Side chains at the interface of a minibinder and fungal HNT1

The binder covered a mixed surface on the fungal adenosine 5'-monophosphoramidase HNT1. Much of this surface was made of loops, where a hydrophobic patch rich in isoleucine lay beside valines, histidines and scattered charges. The binder was a 66-residue miniprotein that met it with two helices and a loop.

Target sequence: MASHNTDANCIFCKIIKGDIPSFKLIETDAVYSFLDIGPLSKGHALVIPKYHAPKLHDVPDEHLGEILATLKKIAVAQGVENYNILQNNGKIAHQVVDHVHFHMIPKPSDTDKEGLVIGWPAQQANMDELKKYWEEVKGKL

Starting binder sequence: SKGFFLGRSPAEQARIADNIYQYLLYVFAQRNAMVGGKTEAQVRALARRMSEEMVAFTIREDRAAQ

A model of the two together, with the target as the first chain:
């Protein structure tokens, strides 16, 4: 395994290291997971790469391979039927800690009082602008 | 014997408690950024109270492990 990049000032790096206590769930060589202590709903969990990087595109692919499987194992173990998987990149996308982290957020009911609430209005596509953008994006892949 | 908190020097205990407080501060600041409803002072007060509870929890766990 390649060494993990770490940041001594990062709260999540401190949790991984054991300098801050956590309710640890699954841990592998590349992944650390734990219960969120300010949950949006009962069972809200975090799954994070041990590799420290602020945004998803800054994490080498080799450190991301177990993330989704770990999220699934945690959701299955809790018996949740409805849930969101959420990963935020950047302050205006509601990222507060600059270490990549994936939320598993149970949605036990359809109320706004628990779980993730989504309320952004959808935009309507202009088909000519969409086609132009599609061609531009494909050319960069 | 050293637990997570008990058996540490006073300086180490202060550092551990501060780490816990900073963690709780980020947690409740993140929640307040998402759902609102609290002033910055209220977020800090909540984080302080919860960090004290978490320290007390770690002490109880240290004792139970003896």
């Amino acid at each position: 395994m390649a060494s993990h990049n770490t940041d001594a000032n990062c709260i999540f790096c401190k949790i991984i290291k054991g300098d801050i206590p956590s309710f640890k769930l699954i841990e592998t060589d590349a992944v650390y997971s734990f219960l969120d202590i300010g949950p949006l709903s009962k069972g809200h969990a975090l799954v994070i790469p041990k590799y420290h990087a602020p945004k998803l595109h800054d994490v080498p692919d080799e450190h991301l391979g177990e993330i989704l499987a770990t999220l699934k194992k945690i959701a299955v173990a809790q018996g949740v039927e409805n849930y969101n998987i959420l990963q935020n990149n950047g302050k205006i996308a509601h990222q507060v800690v600059d270490h990549v982290h994936f939320h598993m957020i149970p949605k036990p009911s359809d109320t706004d009082k628990e779980g993730l609430v989504i309320g952004w209005p959808a935009q309507q596509a202009n088909m000519d602008e969409l086609k132009k953008y599609w061609e531009e994006v494909k050319g960069k892949l | 014997s050293k637990g997570f908190f008990l058996g540490r020097s006073p300086a180490e205990q202060a550092r551990i408690a501060d780490n816990i407080y900073q963690y709780l501060l980020y947690v409740f600041a993140q929640r307040n950024a998402m759902v609102g409803g609290k002033t910055e002072a209220q977020v800090r007060a909540l984080a302080r109270r919860m960090s004290e509870e978490m320290v007390a929890f770690t002490i109880r766990e240290d004792r139970a492990a003896q």

All structures and binding effects described here were predicted by computation, and none was measured. Each variant was made from the best design so far and compared with it.

1. The first variant put glutamate in place of Gln30, a residue of the binder's first helix that rested against target Val96. Once this replacement was made, the binder was predicted to bind far more tightly, and the glutamate was carried forward. Glu30 still touched Val96 and added hydrogen bonds to target His101 and the backbone of Val96 and Val97, while binder Thr58 left target Pro21. A carboxylate is a strong acceptor for backbone NH groups, which probably explained the gain.

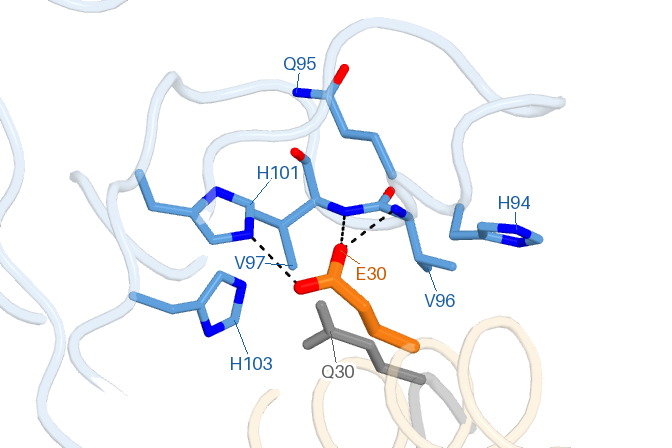
Glutamate in place of Gln30 near target Val96, Val97 and His101, with the old side chain gray, the new one orange and target residues blue. These views use one predicted model apiece and draw its polar contacts as dashes; the description keeps to bonds found in a majority of the models.

2. Glutamine went in place of Tyr26, whose ring reached from the first helix to target Ile11, Val96 and Val97. The replacement appeared favorable to predicted binding and was kept. Gln26 touched only Ile11, and binder Phe4 picked up target Gly18. The contacts did not readily explain why giving up the valines should help.

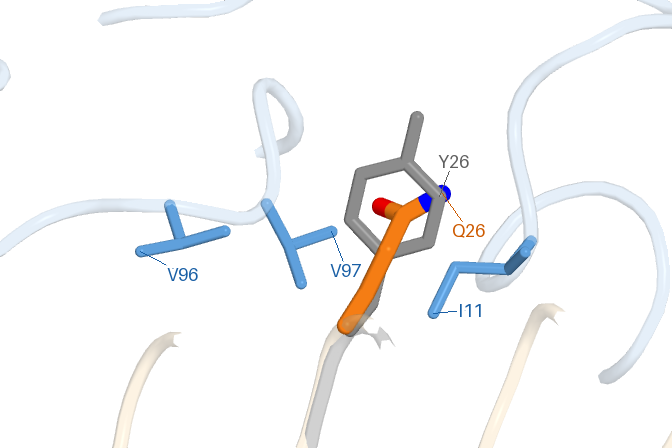
Glutamine in place of Tyr26, with target Ile11, Val96 and Val97.

3. Next came arginine in place of Ile16, a first-helix residue with no lasting hold on the target. Predicted binding improved, and the arginine was retained. Arg16 formed a salt bridge with target Asp19. This pairing of charges seemed to outweigh the loss of the contact between binder Phe4 and target Gly18 and of the hydrogen bond between binder Glu30 and target Val97.

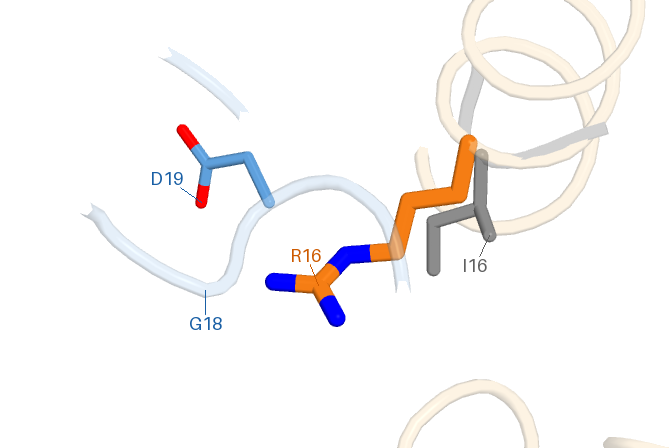
Arginine in place of Ile16, with target Gly18 and Asp19.

4. This variant combined tyrosine in place of Glu30 with histidine in place of Arg31. The glutamate had bonded to target His101 and the Val96 backbone. Its helical neighbor Arg31 had formed a salt bridge with target Asp36, bonded to the Gly38 backbone and touched Leu40. Carrying both replacements, the binder was expected to attach less firmly, and the pair was dropped. Both new residues hydrogen-bonded to Asp36, Tyr30 lay against target Val96, Val97 and His103, and His31 held on to Gly38 and Leu40. The loss of the glutamate's bonds, the salt bridge or both may have been responsible.

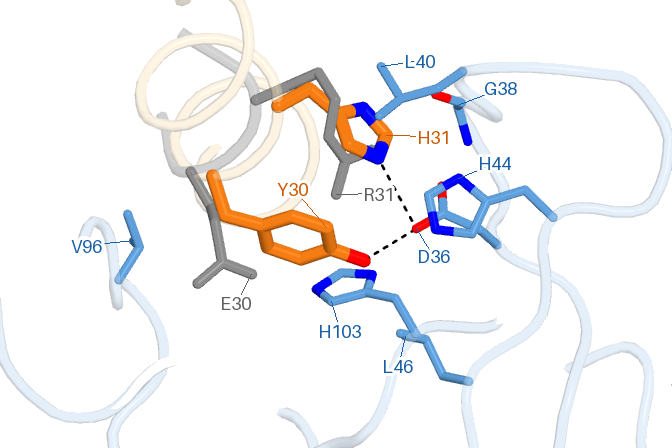
Tyrosine in place of Glu30 and histidine in place of Arg31, with target Asp36, Gly38, Leu40, Val96 and His103.

5. Glutamine was tried in place of Ala29, which only grazed target Val96 from the first helix. The computed verdict on binding was no appreciable change, so alanine stayed. Gln29 leaned more fully on Val96, but that extra contact apparently added little.

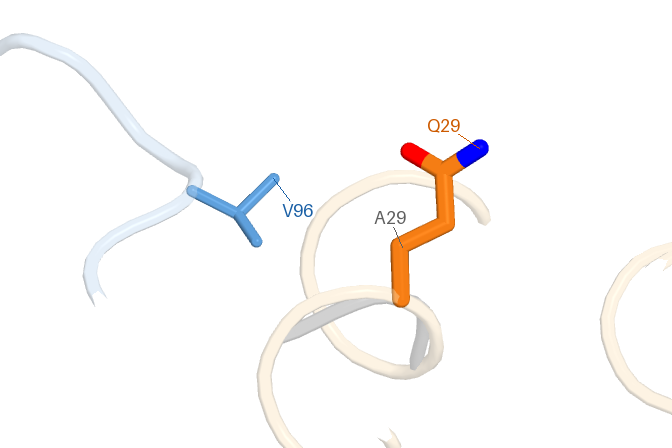
Glutamine in place of Ala29, with target Val96.

6. Aspartate went in place of the binder's Asn19, a first-helix residue that hydrogen-bonded to target Lys14 and lay against both Lys14 and Ile20. With this replacement, the binder was predicted to bind much as before, and asparagine was retained. The aspartate kept the same neighbors and formed a salt bridge with Lys14. The cost of drawing a charged group out of water may have offset the attraction.

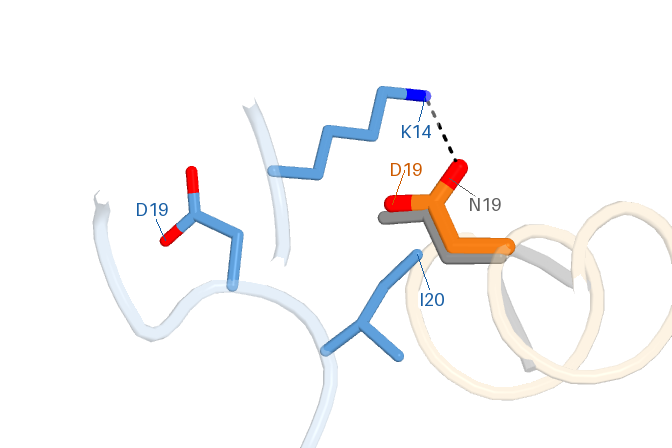
Aspartate in place of binder Asn19, with target Lys14, Asp19 and Ile20.

7. Lysine in place of Phe4 came together with methionine in place of Gln22. Phe4, in a binder loop, had covered target Asp19, Ile20 and Pro21, whereas Gln22, in the first helix, only brushed target Ile11. The pair seemed unfavorable to modelled binding and was set aside. Lys4 exchanged the ring's packing for a hydrogen bond to the backbone of target Gly18, Met22 remained marginal, and binder Glu30 regained its bond to target Val97. Losing the aromatic packing was the likelier cause, although neither replacement was tested alone.

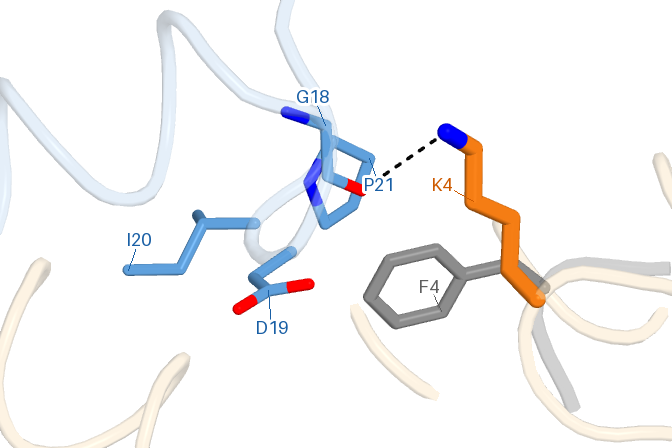
Lysine in place of Phe4, with target Gly18, Asp19, Ile20 and Pro21.

8. Serine was put in place of Met34, a first-helix residue in faint contact with target Leu40, Leu86, Asn88, His94 and Leu116. Predicted binding suffered, and methionine stayed. Ser34 settled against His94 alone. The long, flexible methionine probably helped fill a largely hydrophobic hollow that a small polar side chain could not span.

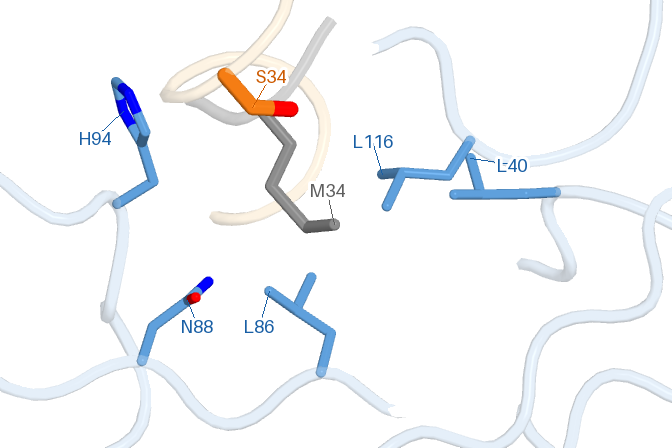
Serine in place of Met34, with target Leu40, Leu86, Asn88, His94 and Leu116.

9. Tyrosine in place of Glu30 was now paired with lysine in place of Arg31. The old residues had engaged target Val96 and His101, and target Asp36, Gly38 and Leu40, respectively. With this pair, the binder was expected to attach far less firmly, and neither replacement was kept. Tyr30 made the same contacts as in variant 4, while Lys31 preserved the Asp36 salt bridge and the Gly38 bond and touched target Pro39 and Leu40. Since the salt bridge survived, suspicion fell on the loss of Glu30. Position 31 seemed to matter too, because the histidine version had fared less badly.

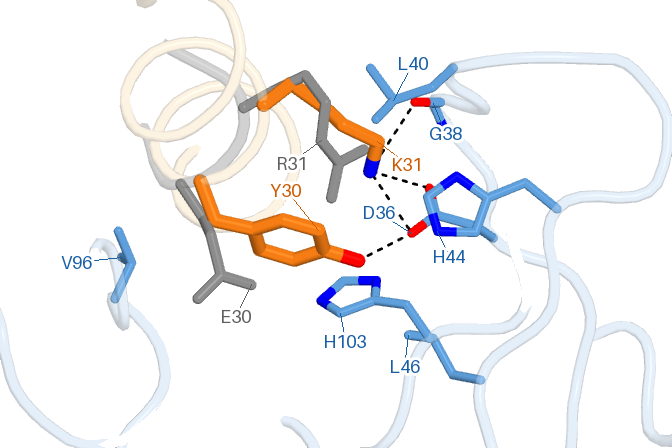
Tyrosine in place of Glu30 and lysine in place of Arg31, with target Asp36, Gly38, Leu40, Val96 and His103.

10. Isoleucine went in place of Leu24, which sat in the first helix against target Ile37. The prediction for binding was essentially no change, and the variant was not adopted. Ile24 still met Ile37, binder Met50 joined it there, and binder Glu30 recovered its bond to target Val97. The two hydrophobic isomers appeared to serve about equally well.

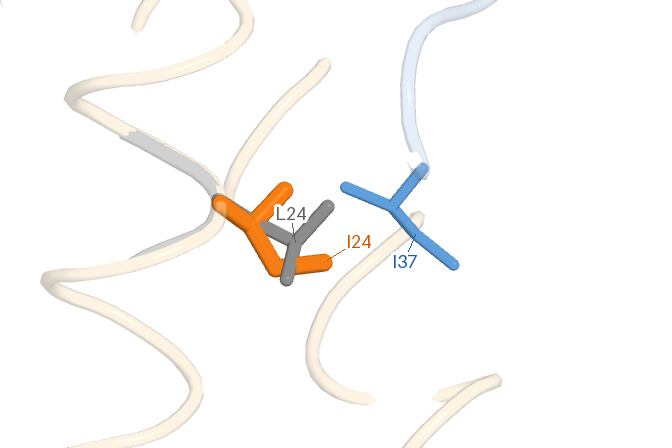
Isoleucine in place of Leu24, with target Ile37.

11. Alanine in place of Leu24 was combined with glutamate in place of Ala33, both in the first helix. The leucine had pressed on target Ile37, and the alanine had touched target His94 and made a backbone hydrogen bond to it. Once both were installed, the binder was predicted to bind more tightly, and this became the best design so far. Glu33 kept the His94 contacts, reached target Val96 and formed a salt bridge with target Lys91. Ala24 scarcely reached Ile37, but binder Met50 and Met54 closed against that residue, with Met54 leaving target Pro21. Binder Glu30 again bonded to target Val97. The salt bridge was a plausible source of the gain, but its share could not be separated from that of the repacking.

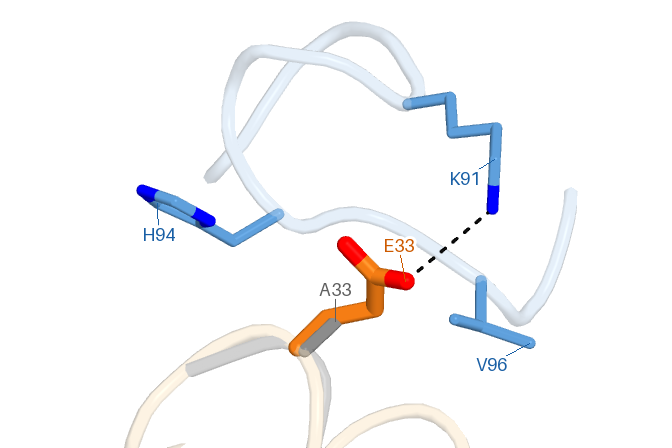
Glutamate in place of Ala33, with target Lys91, His94 and Val96.

12. In the second helix, lysine was tried in place of Met50, which now lay on target Ile37. The replacement seemed inconsequential for predicted binding, and methionine remained. Lys50 made only glancing contact with Ile37, suggesting that close packing from this position was dispensable.

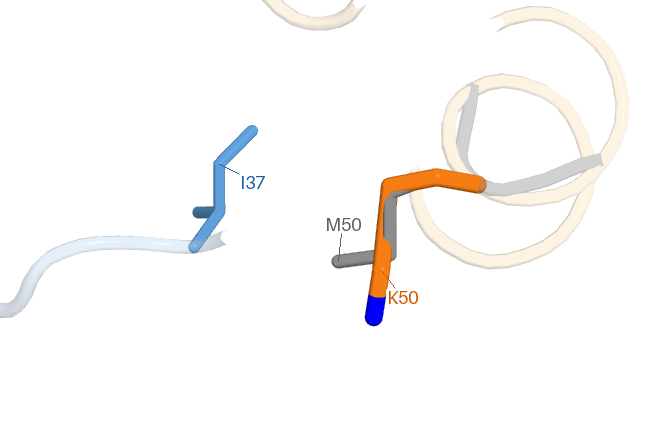
Lysine in place of Met50, with target Ile37.

13. Tyrosine went in place of Met54, another second-helix residue against target Ile37. Computed binding was largely unaffected, and the tyrosine was not kept. Tyr54 spread over target Pro21, Phe23 and Ile37 and hydrogen-bonded to the Pro21 backbone. The contacts did not explain why this broader reach brought no benefit.

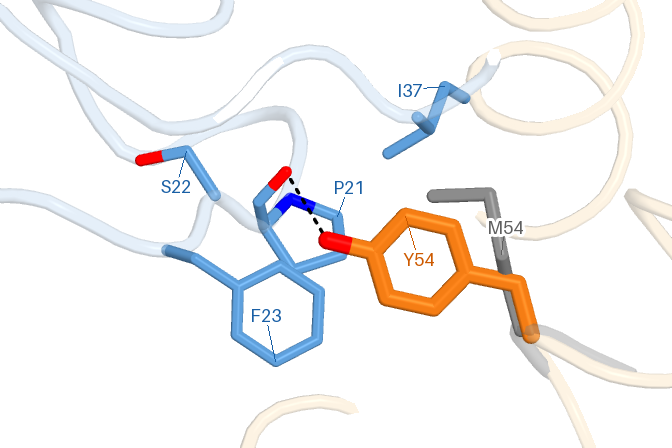
Tyrosine in place of Met54, with target Pro21, Ser22, Phe23 and Ile37.

14. Glutamine in place of Ala29 came up again, now alongside Ala24 and Glu33, with the old side chain still just skimming target Val96. Carrying it, the binder was expected to attach with about equal firmness, so alanine stayed. Gln29 again rested on Val96, and the agreement with variant 5 suggested that this contact was of little value.

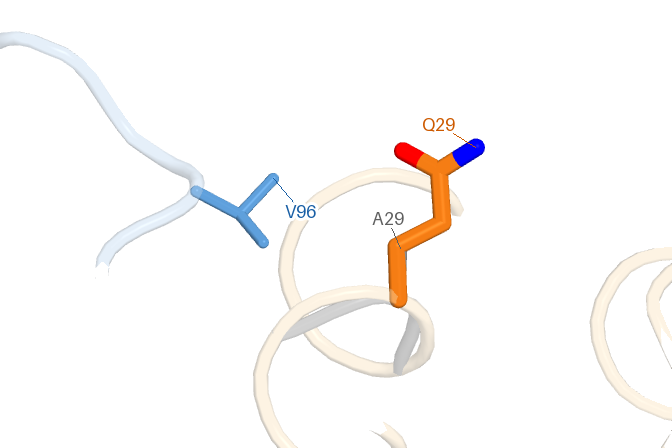
Glutamine in place of Ala29, beside target Val96.

15. Glutamine was put back in place of Glu30, which had touched target Val96 and bonded to His101 and the backbone of Val96 and Val97. The predicted result for binding was a large loss, and glutamate was retained. Gln30 kept the Val96 packing and the His101 bond but lost the backbone bonds. Because the two side chains are nearly the same size, this single replacement pointed to the charged carboxylate and its hold on the backbone as the important feature.

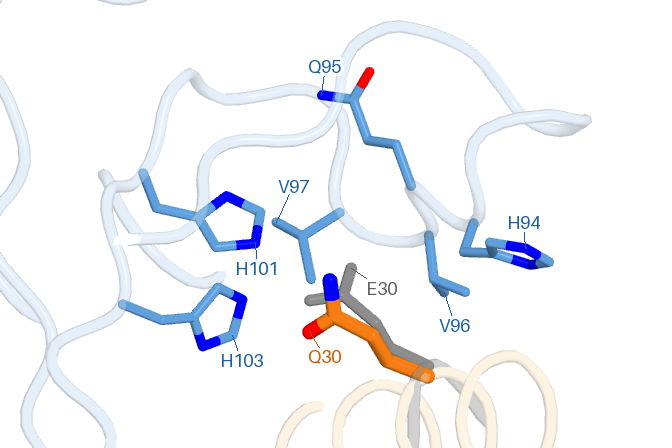
Glutamine in place of Glu30, with target Val96, Val97 and His101.

16. Asparagine went in place of Arg15, a first-helix residue without any persistent target contact. After the replacement, the binder was predicted to bind about as before, and arginine stayed. Asn15 found no steady partner either, consistent with a position outside the working interface.

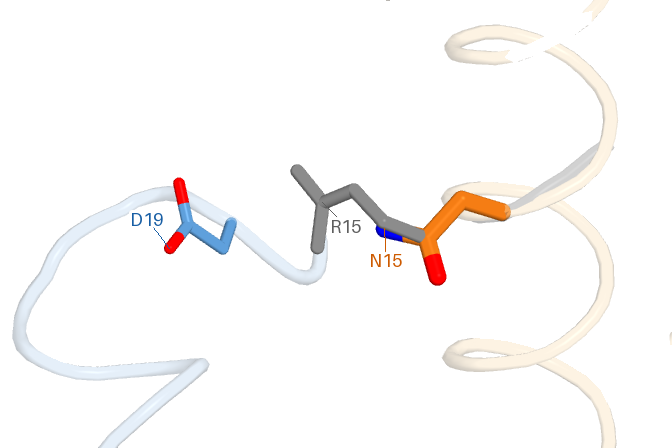
Asparagine in place of Arg15, with target Asp19.

The best design overall was variant 11, which was predicted to bind far better than the start and had a confidently modelled interface. It differed from the start by Arg16, Ala24, Gln26, Glu30 and Glu33.

Final binder sequence: SKGFFLGRSPAEQARRADNIYQYALQVFAERNEMVGGKTEAQVRALARRMSEEMVAFTIREDRAAQ

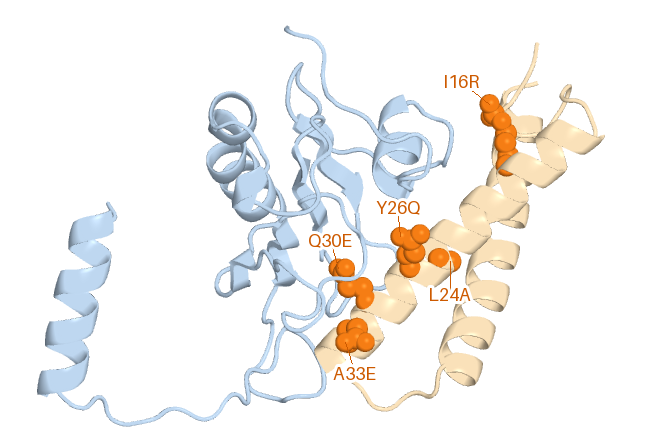
The whole final complex, with the target pale blue, the binder pale orange and the side chains that differ from the start as orange spheres.

Above all, the predictions favored glutamate at binder position 30, facing the backbone of target Val96 and Val97. They also favored arginine at 16, opposite target Asp19, glutamine over tyrosine at 26, and glutamate at 33, opposite target Lys91, when paired with alanine at 24. Methionine was preferred to serine at 34. The best design retained Arg31 against target Asp36 and the ring of Phe4 over target Ile20 and Pro21, though these positions were changed only in pairs. Binder Ile20, Tyr23, Val27 and Phe57 covered the hydrophobic patch but were never varied.

The choices to avoid, according to the predictions, were glutamine at 30, tyrosine at 30 with histidine or lysine at 31, serine at 34, and lysine at 4 with methionine at 22. The single replacements at 15, 19, 24, 29, 50 and 54 made little difference, even where they added contacts. In these models, the target rewarded a few well-placed charges around a covered hydrophobic patch more than it rewarded extra contact as such.